# Reshaping a nanobody against a cyanobacterial monooxygenase

The starting design was a 124-residue nanobody facing an antibiotic biosynthesis monooxygenase from Cyanobacteriota.

Target: MTILTVIARIQAKPGMEKQMQQDLLDIVKPTRSEAGCITFDLLTDTNNPTIFMLYENWESQAALDAHFEQPYVKRVLAAYEVTLAEPIVANFLRKIEP

Starting nanobody: QVQLVESGGGLVQPGGSLRLSCAASGFTSSRLVMAWFRQAPGKEREGVSWLSARSDTTTYVDSVKDRFTISRHNANNTVYLQMNMLKPEDTAIYYCAASFFASKPSSPKLYAYWGQGTQVTVSS

Co-folded model of the target and the binder:
């Protein structure tokens, strides 16, 4: 089984931090209930309140693809017109084992 | 209301040229990654060319490199795809798309906005 790890950096516009946090928080529980979702954690930077991170593990690319089709995810993507400062930098990763 | 409207498709002989236009409204295209995708009959939609947000950095798949040129005209919020030396294998519906993601630009799942598509047919 090849677990797909995603680390995404999402920067809110100044003044939009609370709205961004709520938008992202609203998808945490539904995402964790999706088939193939192993980990879905919302993190904030302790020094810069505009920076959020998502730390994710998925059982497959197909599971991650299905996640992006969810209506609650599409709503957050649309909200980025108002909330997002810069394009999202996401790394799509595979764990290297010892 | 966000819209992407493609135009400029048509029928052309091998070796010919077409210029596709993607008129964007409801958002500023220079703030997003803009891309052209295409879908040939019976095949999956594939990325063709990409423009990074805010810069003129361009990327192309190998099969169209040196034949296709993507560009942006910010004054009219329009993205273009100049297609030269067209081949029958370029026949497809061409789609304009926009993404909030700077990463993995070849993945259609990461694109928030899509046009309706314009048909390009290259036949001998």
């Amino acid at each position: 089984m090849t677990i797909l790890t995603v680390i995404a950096r999402i920067q809110a516009k100044p003044g939009m931090e609370k709205q961004m946090q709520q938008d992202l928080l609203d998808i945490v529980k539904p995402t964790r209930s999706e088939a193939g979702c192993i980990t879905f954690d919302l993190l904030t930077d302790t020094n810069n309140p505009t920076i959020f991170m998502l730390y994710e593990n998925w059982e497959s690319q197909a599971a991650l693809d299905a996640h992006f089709e969810q209506p609650y995810v599409k709503r957050v993507l649309a909200a980025y017109e108002v909330t997002l400062a810069e394009p999202i930098v996401a790394n799509f990763l595979r764990k290297i084992e010892p | 209301q966000v819209q992407l409207v493609e135009s400029g498709g048509g029928l052309v002989q091998p070796g010919g040229s077409l210029r596709l236009s993607c008129a964007a409204s409801g958002f500023t295209s220079s703030r997003l990654v803009m891309a052209w995708f295409r879908q040939a009959p019976g095949k999956e939609r594939e990325g063709v060319s990409w423009l990074s947000a805010r810069s003129d950095t361009t990327t192309y798949v190998d099969s169209v490199k040196d034949r296709f040129t993507i560009s942006r005209h910010n004054a009219n919020n329009t993205v273009y795809l100049q297609m030269n030396m067209l081949k029958p294998e370029d026949t497809a519906i061409y789609y304009c798309a926009a993404s909030f993601f700077a990463s993995k630009p070849s993945s259609p799942k990461l694109y928030a906005y899509w046009g309706q598509g314009t048909q390009v047919t290259v036949s001998s």

Numbering runs sequentially along each chain, without an antibody scheme. All structures and binding outcomes here are in silico predictions from a model, not measurements.

CDR3 made most of the contacts. Its F100 and A102 formed backbone hydrogen bonds with target I88, while F100, F101 and L110 lay against a hydrophobic surface that included target F68, L77, Y80 and F92. CDR1 and CDR2 touched the target's loop at L84 and P87. A script chose the replacements, each time starting from the best design so far, the baseline.

Step 1. L32K replaced a CDR1 leucine that had no stable contact with the target. It was a predicted gain for binding and became the baseline. The lysine formed a salt bridge with target E81, and binder R31 no longer sat near the like-charged target K13. Better charge matching was the likely reason.

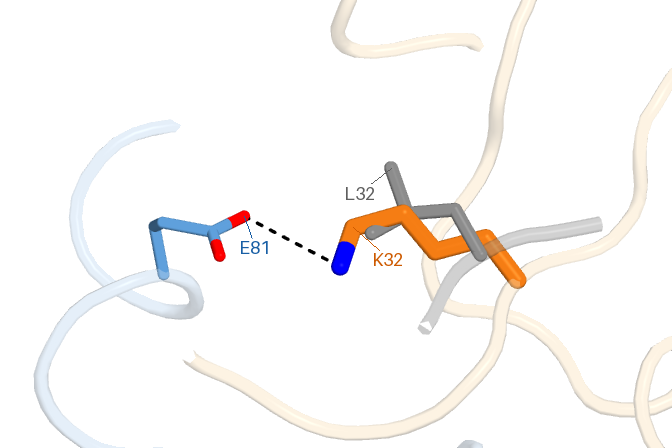
L32K beside target E81, with the old side chain gray, the new one orange and the target blue. The close-ups each come from a single predicted structure, whose polar contacts are dashed; the text goes by what most predictions agree on, which may be fewer bonds.

Step 2. K104P/L110Y changed CDR3, where K104 now had no lasting contact and L110 rested on target F68. The complex was predicted to form more readily, and both replacements were kept. Y110 retained F68, reached target F92 and hydrogen-bonded to Q61, while binder P105 also met F92. Tyrosine plausibly suited this aromatic patch with a polar rim, though P104 may have helped by stiffening the loop.

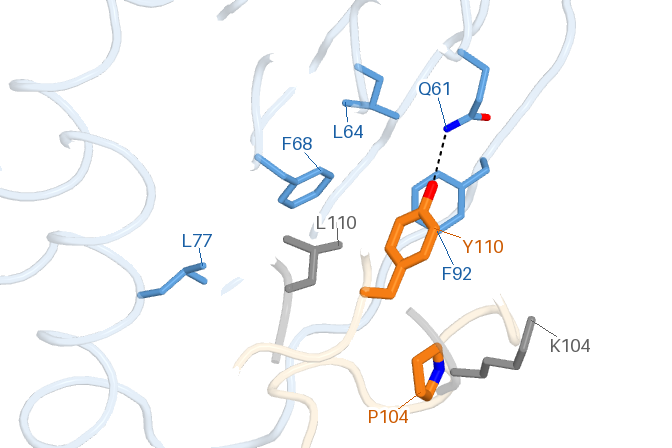
L110Y and K104P near target Q61, F68 and F92.

Step 3. F27V/F101W altered F27, which grazed target E81, and F101, which sat against target F68, I88 and A90. The model expected the target to be bound worse than by the baseline. V27 still only grazed E81, and W101 traded A90 for L77, suggesting that the larger ring sat differently.

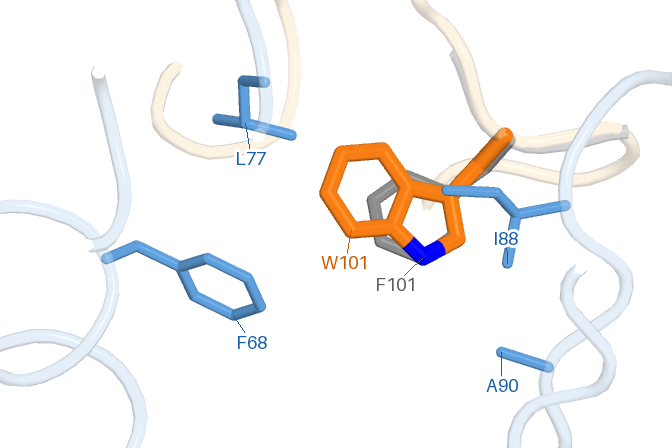
F101W among target F68, L77, I88 and A90.

Step 4. R31W/F100G/F101I replaced R31, hydrogen-bonded to the backbone of target A85, along with F101 and F100, whose ring lay on target L77, Y80, E81 and L84. The predicted result was a large loss relative to the baseline. The model could not place the variant reliably, perhaps because neighboring aromatic anchors had been removed together.

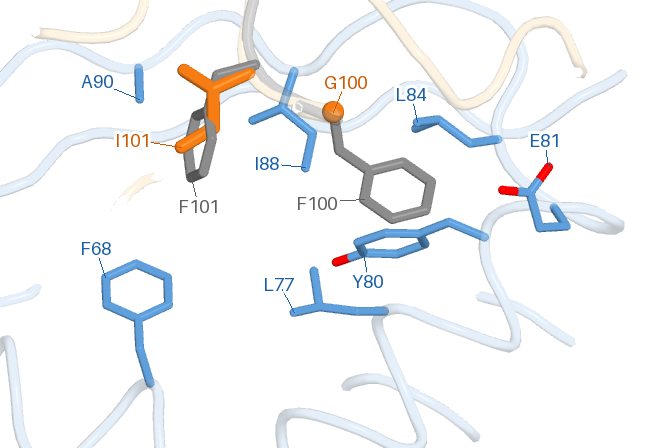
F101I and F100G, laid onto the earlier design's pose, near target F68, L77, Y80 and I88.

Step 5. K32L/A102S/Y110L changed the partner of target E81, an alanine paired with the backbone of target I88, and the tyrosine at target Q61, F68 and F92. Modelled binding was far weaker than the baseline's. S102 added a hydrogen bond to I88, but the E81 salt bridge vanished and L110 kept only F68. Undoing those earlier gains probably outweighed the addition.

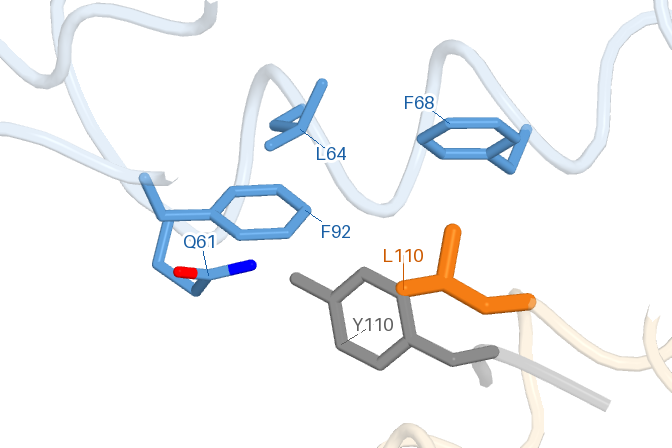
Y110L near target Q61, F68 and F92.

Step 6. F100Y/Y110I altered the rings resting on target Y80 and F68, respectively. It was a predicted loss for binding. Y100 kept its packing and added a hydrogen bond to target E81, but binder Y113 lost its own bond there. I110 reached neither Q61 nor F92, which may have contributed.

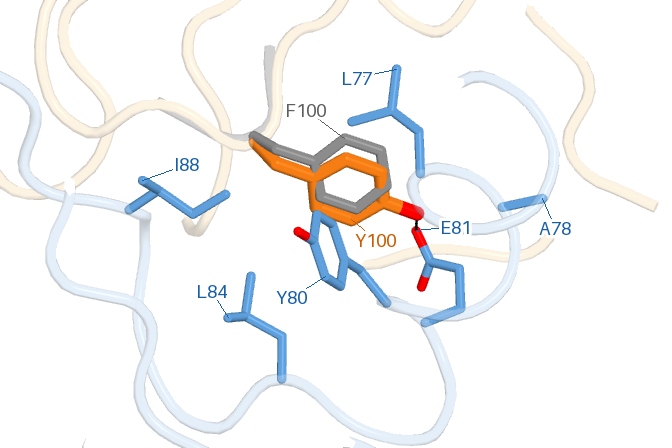
F100Y near target L77, Y80, E81 and L84.

Step 7. T57I replaced a CDR2 threonine with no regular target contact. The complex was predicted to form about as readily, so the baseline stood. The isoleucine found no partner either, presumably being too far from the target to matter.

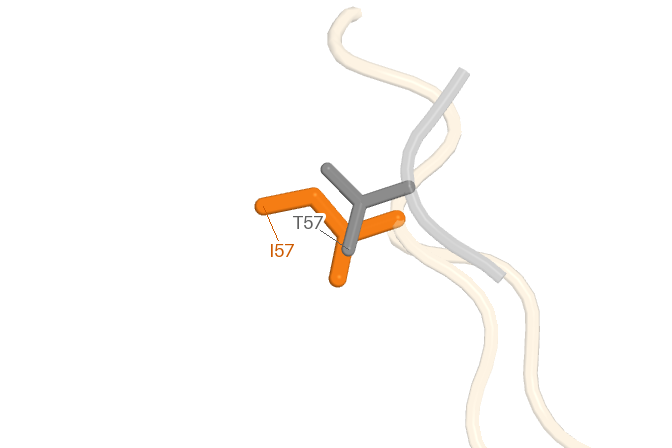
T57I, with no target residue close enough to draw.

Step 8. S103D/P105L/K109S changed S103, which had no persistent contact, P105 on target F92, and K109 against target D65. The target was expected to be bound better, and this became the baseline. S109 hydrogen-bonded to D65, L105 stayed on F92, D103 found no partner, and binder Y110 gained target L64. The loop may have seated more snugly against the helix, though no single replacement can be credited.

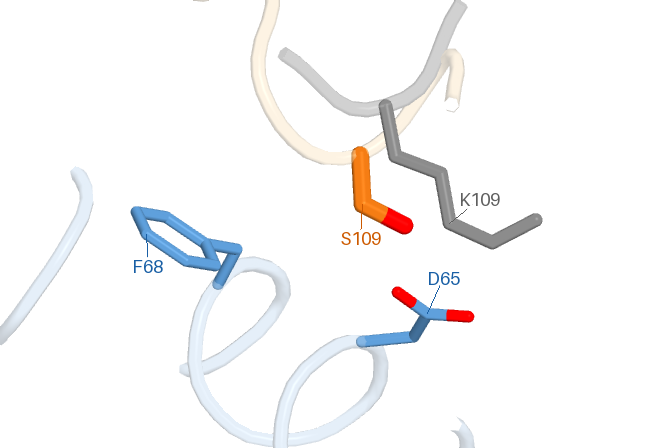
K109S beside target D65 and F68.

Step 9. F101Y/Y110W altered the two rings that shared target F68. Predicted binding showed a loss relative to the baseline. Y101 lost F68, while W110 kept its hydrophobic contacts but lacked the hydrogen bond to target Q61. A hydroxyl may have been unwelcome at 101 and missed at 110.

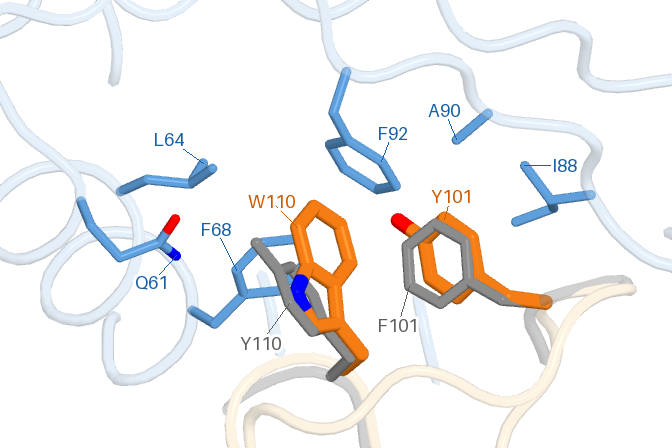
Y110W and F101Y near target Q61, F68, I88 and F92.

Step 10. A53K/L105V/Y110F replaced A53 on target P87, L105 on target F92, and the tyrosine bonded to target Q61. Computed binding was weaker than the baseline's. K53 left P87, V105 stayed on F92, and F110 packed like tyrosine without its hydrogen bond. New bonds from binder T28 to target E81 apparently did not compensate.

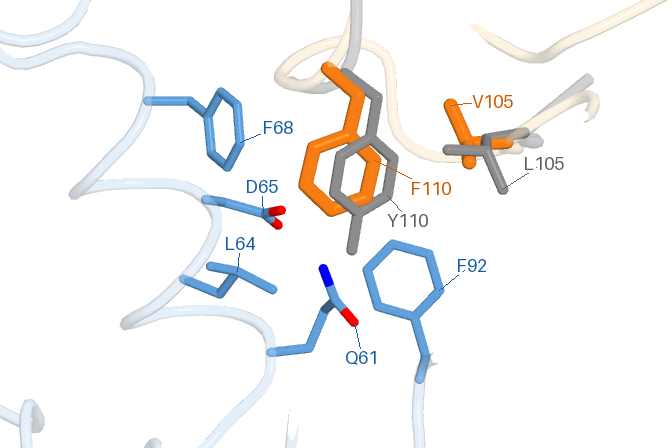
Y110F and L105V near target Q61, L64, F68 and F92.

Step 11. L105F/Y113F changed the leucine on target F92 and the tyrosine hydrogen-bonded to target E81. It was a large predicted loss for binding. F113 lost hold of E81, and F105 touched F92 while binder Y110 no longer did. Crowding at F92, the missing hydroxyl, or both could have been responsible.

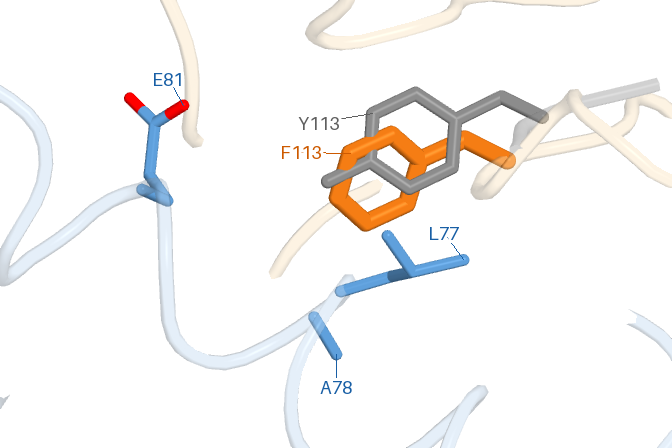
Y113F near target L77, A78 and E81.

Step 12. R31H/F100L/Y110W replaced residues contacting target A85, the L77 to L84 patch, and Q61, respectively. The complex was predicted to form far less readily. H31 only brushed target P87, L100 gave up E81 and L84, and W110 again lacked the Q61 bond. Leucine was probably too small to cover its patch.

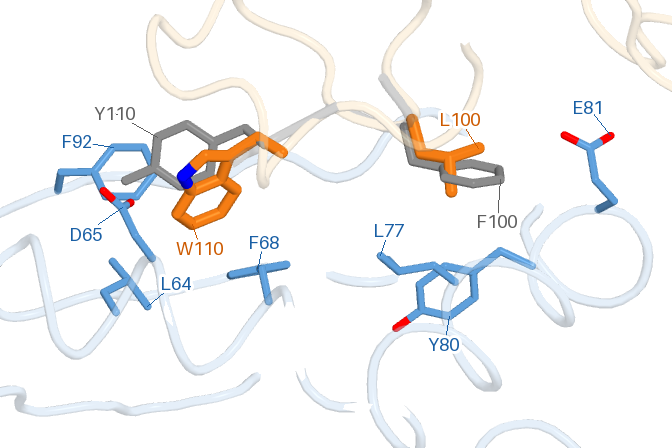
F100L and Y110W near target F68, L77, Y80 and F92.

Step 13. R54L/S107F/Y110R changed R54, which had no settled contact, S107, which skimmed target D65, and Y110 on target L64, F68 and F92. The model expected far worse binding than the baseline's. L54 had no partner and F107 met target Q61. R110 formed a salt bridge with D65 but gave up F92 and the Q61 bond, seemingly a poor trade.

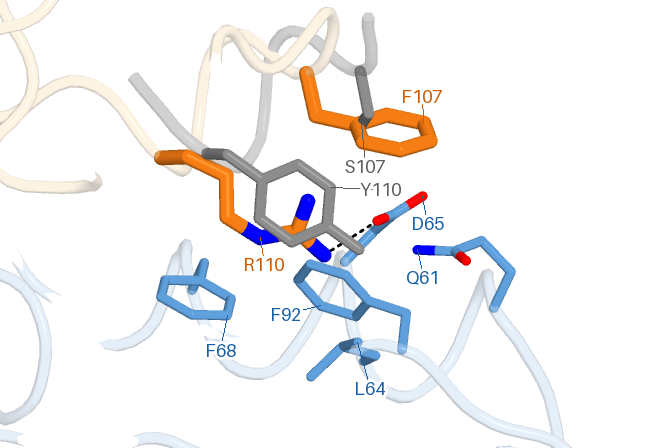
Y110R and S107F near target Q61, D65, F68 and F92.

Step 14. F101W/S109T altered F101, on target F68, I88 and A90, and S109, bonded to target D65. The result was a predicted loss against the baseline. T109 preserved the serine's contacts, W101 again swapped A90 for L77, and binder Y110 lost target L64. Together with step 3, this suggested that tryptophan fitted poorly at 101.

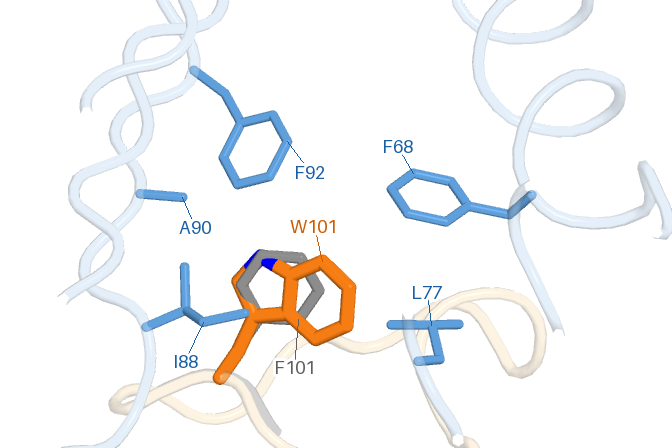
F101W among target F68, L77, I88, A90 and F92.

Step 15. S109I/Y110L/Y113N replaced the hydrogen-bond partners of target D65, Q61 and E81. Modelled binding was on par with the baseline, which stayed in place. Those bonds disappeared, but I109 lay against target F68 and E69, L110 held F68 and F92, and binder V2 met E81. New packing may have compensated, although the contacts do not fully explain the tie.

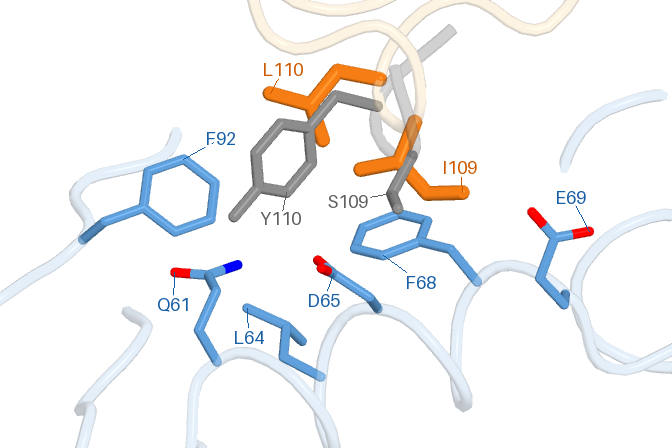
Y110L and S109I near target D65, F68, E69 and F92.

Step 16. F27G/F100D/L105I changed F27 at the fringe of target E81, F100 in its hydrophobic patch, and L105 on target F92. It was a predicted loss for binding. G27 and I105 kept their predecessors' contacts, but D100 lost target L77 and put a negative charge beside E81, likely causing repulsion.

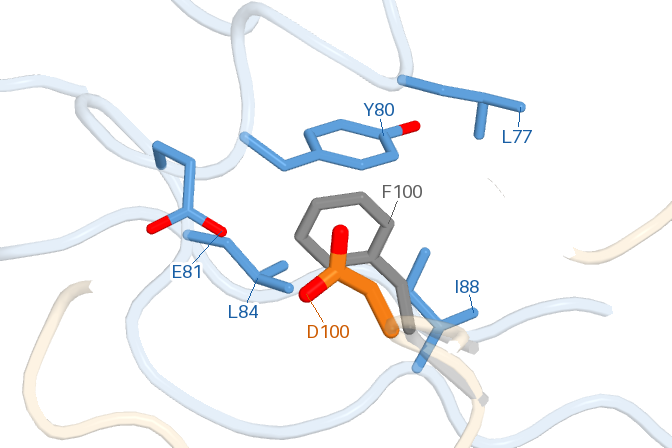
F100D near target L77, Y80, E81 and L84.

Step 17. G26Y/F100W/S107R replaced G26 and S107, in slight contact with target E81 and D65, and F100 on target L77, Y80, E81 and L84. The complex was predicted to form more readily, and all three were kept. W100 extended its packing to I88 and hydrogen-bonded to the L77 backbone, while R107 met Q61 and formed a salt bridge with D65. Y26 had no stable contact, but nearby T28 bonded to E81. Fuller packing and charge pairing probably shared the credit.

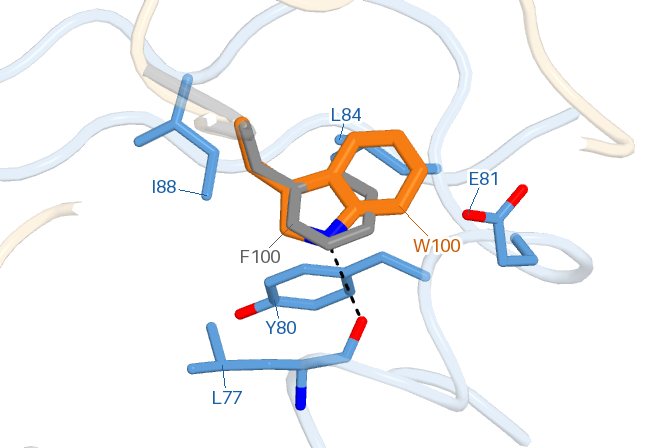
F100W among target L77, Y80, E81, L84 and I88.

That design was the best overall, with a confidently modelled interface and far better predicted binding than the start. It carried G26Y/L32K/F100W/S103D/K104P/P105L/S107R/K109S/L110Y.

Final nanobody: QVQLVESGGGLVQPGGSLRLSCAASYFTSSRKVMAWFRQAPGKEREGVSWLSARSDTTTYVDSVKDRFTISRHNANNTVYLQMNMLKPEDTAIYYCAASWFADPLSRPSYYAYWGQGTQVTVSS

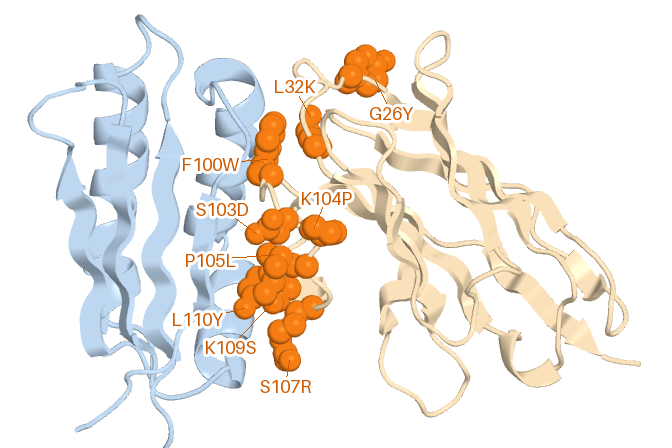
The final complex, with the target pale blue, the binder pale orange and the changed side chains as orange spheres.

The predictions favor an aromatic CDR3 core, held by backbone bonds from binder positions 100 and 102 to target I88. They favor tryptophan at 100 to cover target L77, Y80 and L84, phenylalanine at 101 against F68, I88 and A90, and tyrosine at 110 to span L64, F68 and F92 while bonding to Q61. Leucine at 105 suited target F92.

Around that core, they favor positive or hydrogen-bonding partners for the target's acids: binder K32, T28 and Y113 for E81, R107 and S109 for D65, and R31 and R54 for E86. Only L32K earned its gain in isolation, and the hydroxyls at 109, 110 and 113 proved dispensable in one combination. The predictions argue against small or acidic residues at 100, larger or more polar rings at 101, and a charge in place of the ring at 110.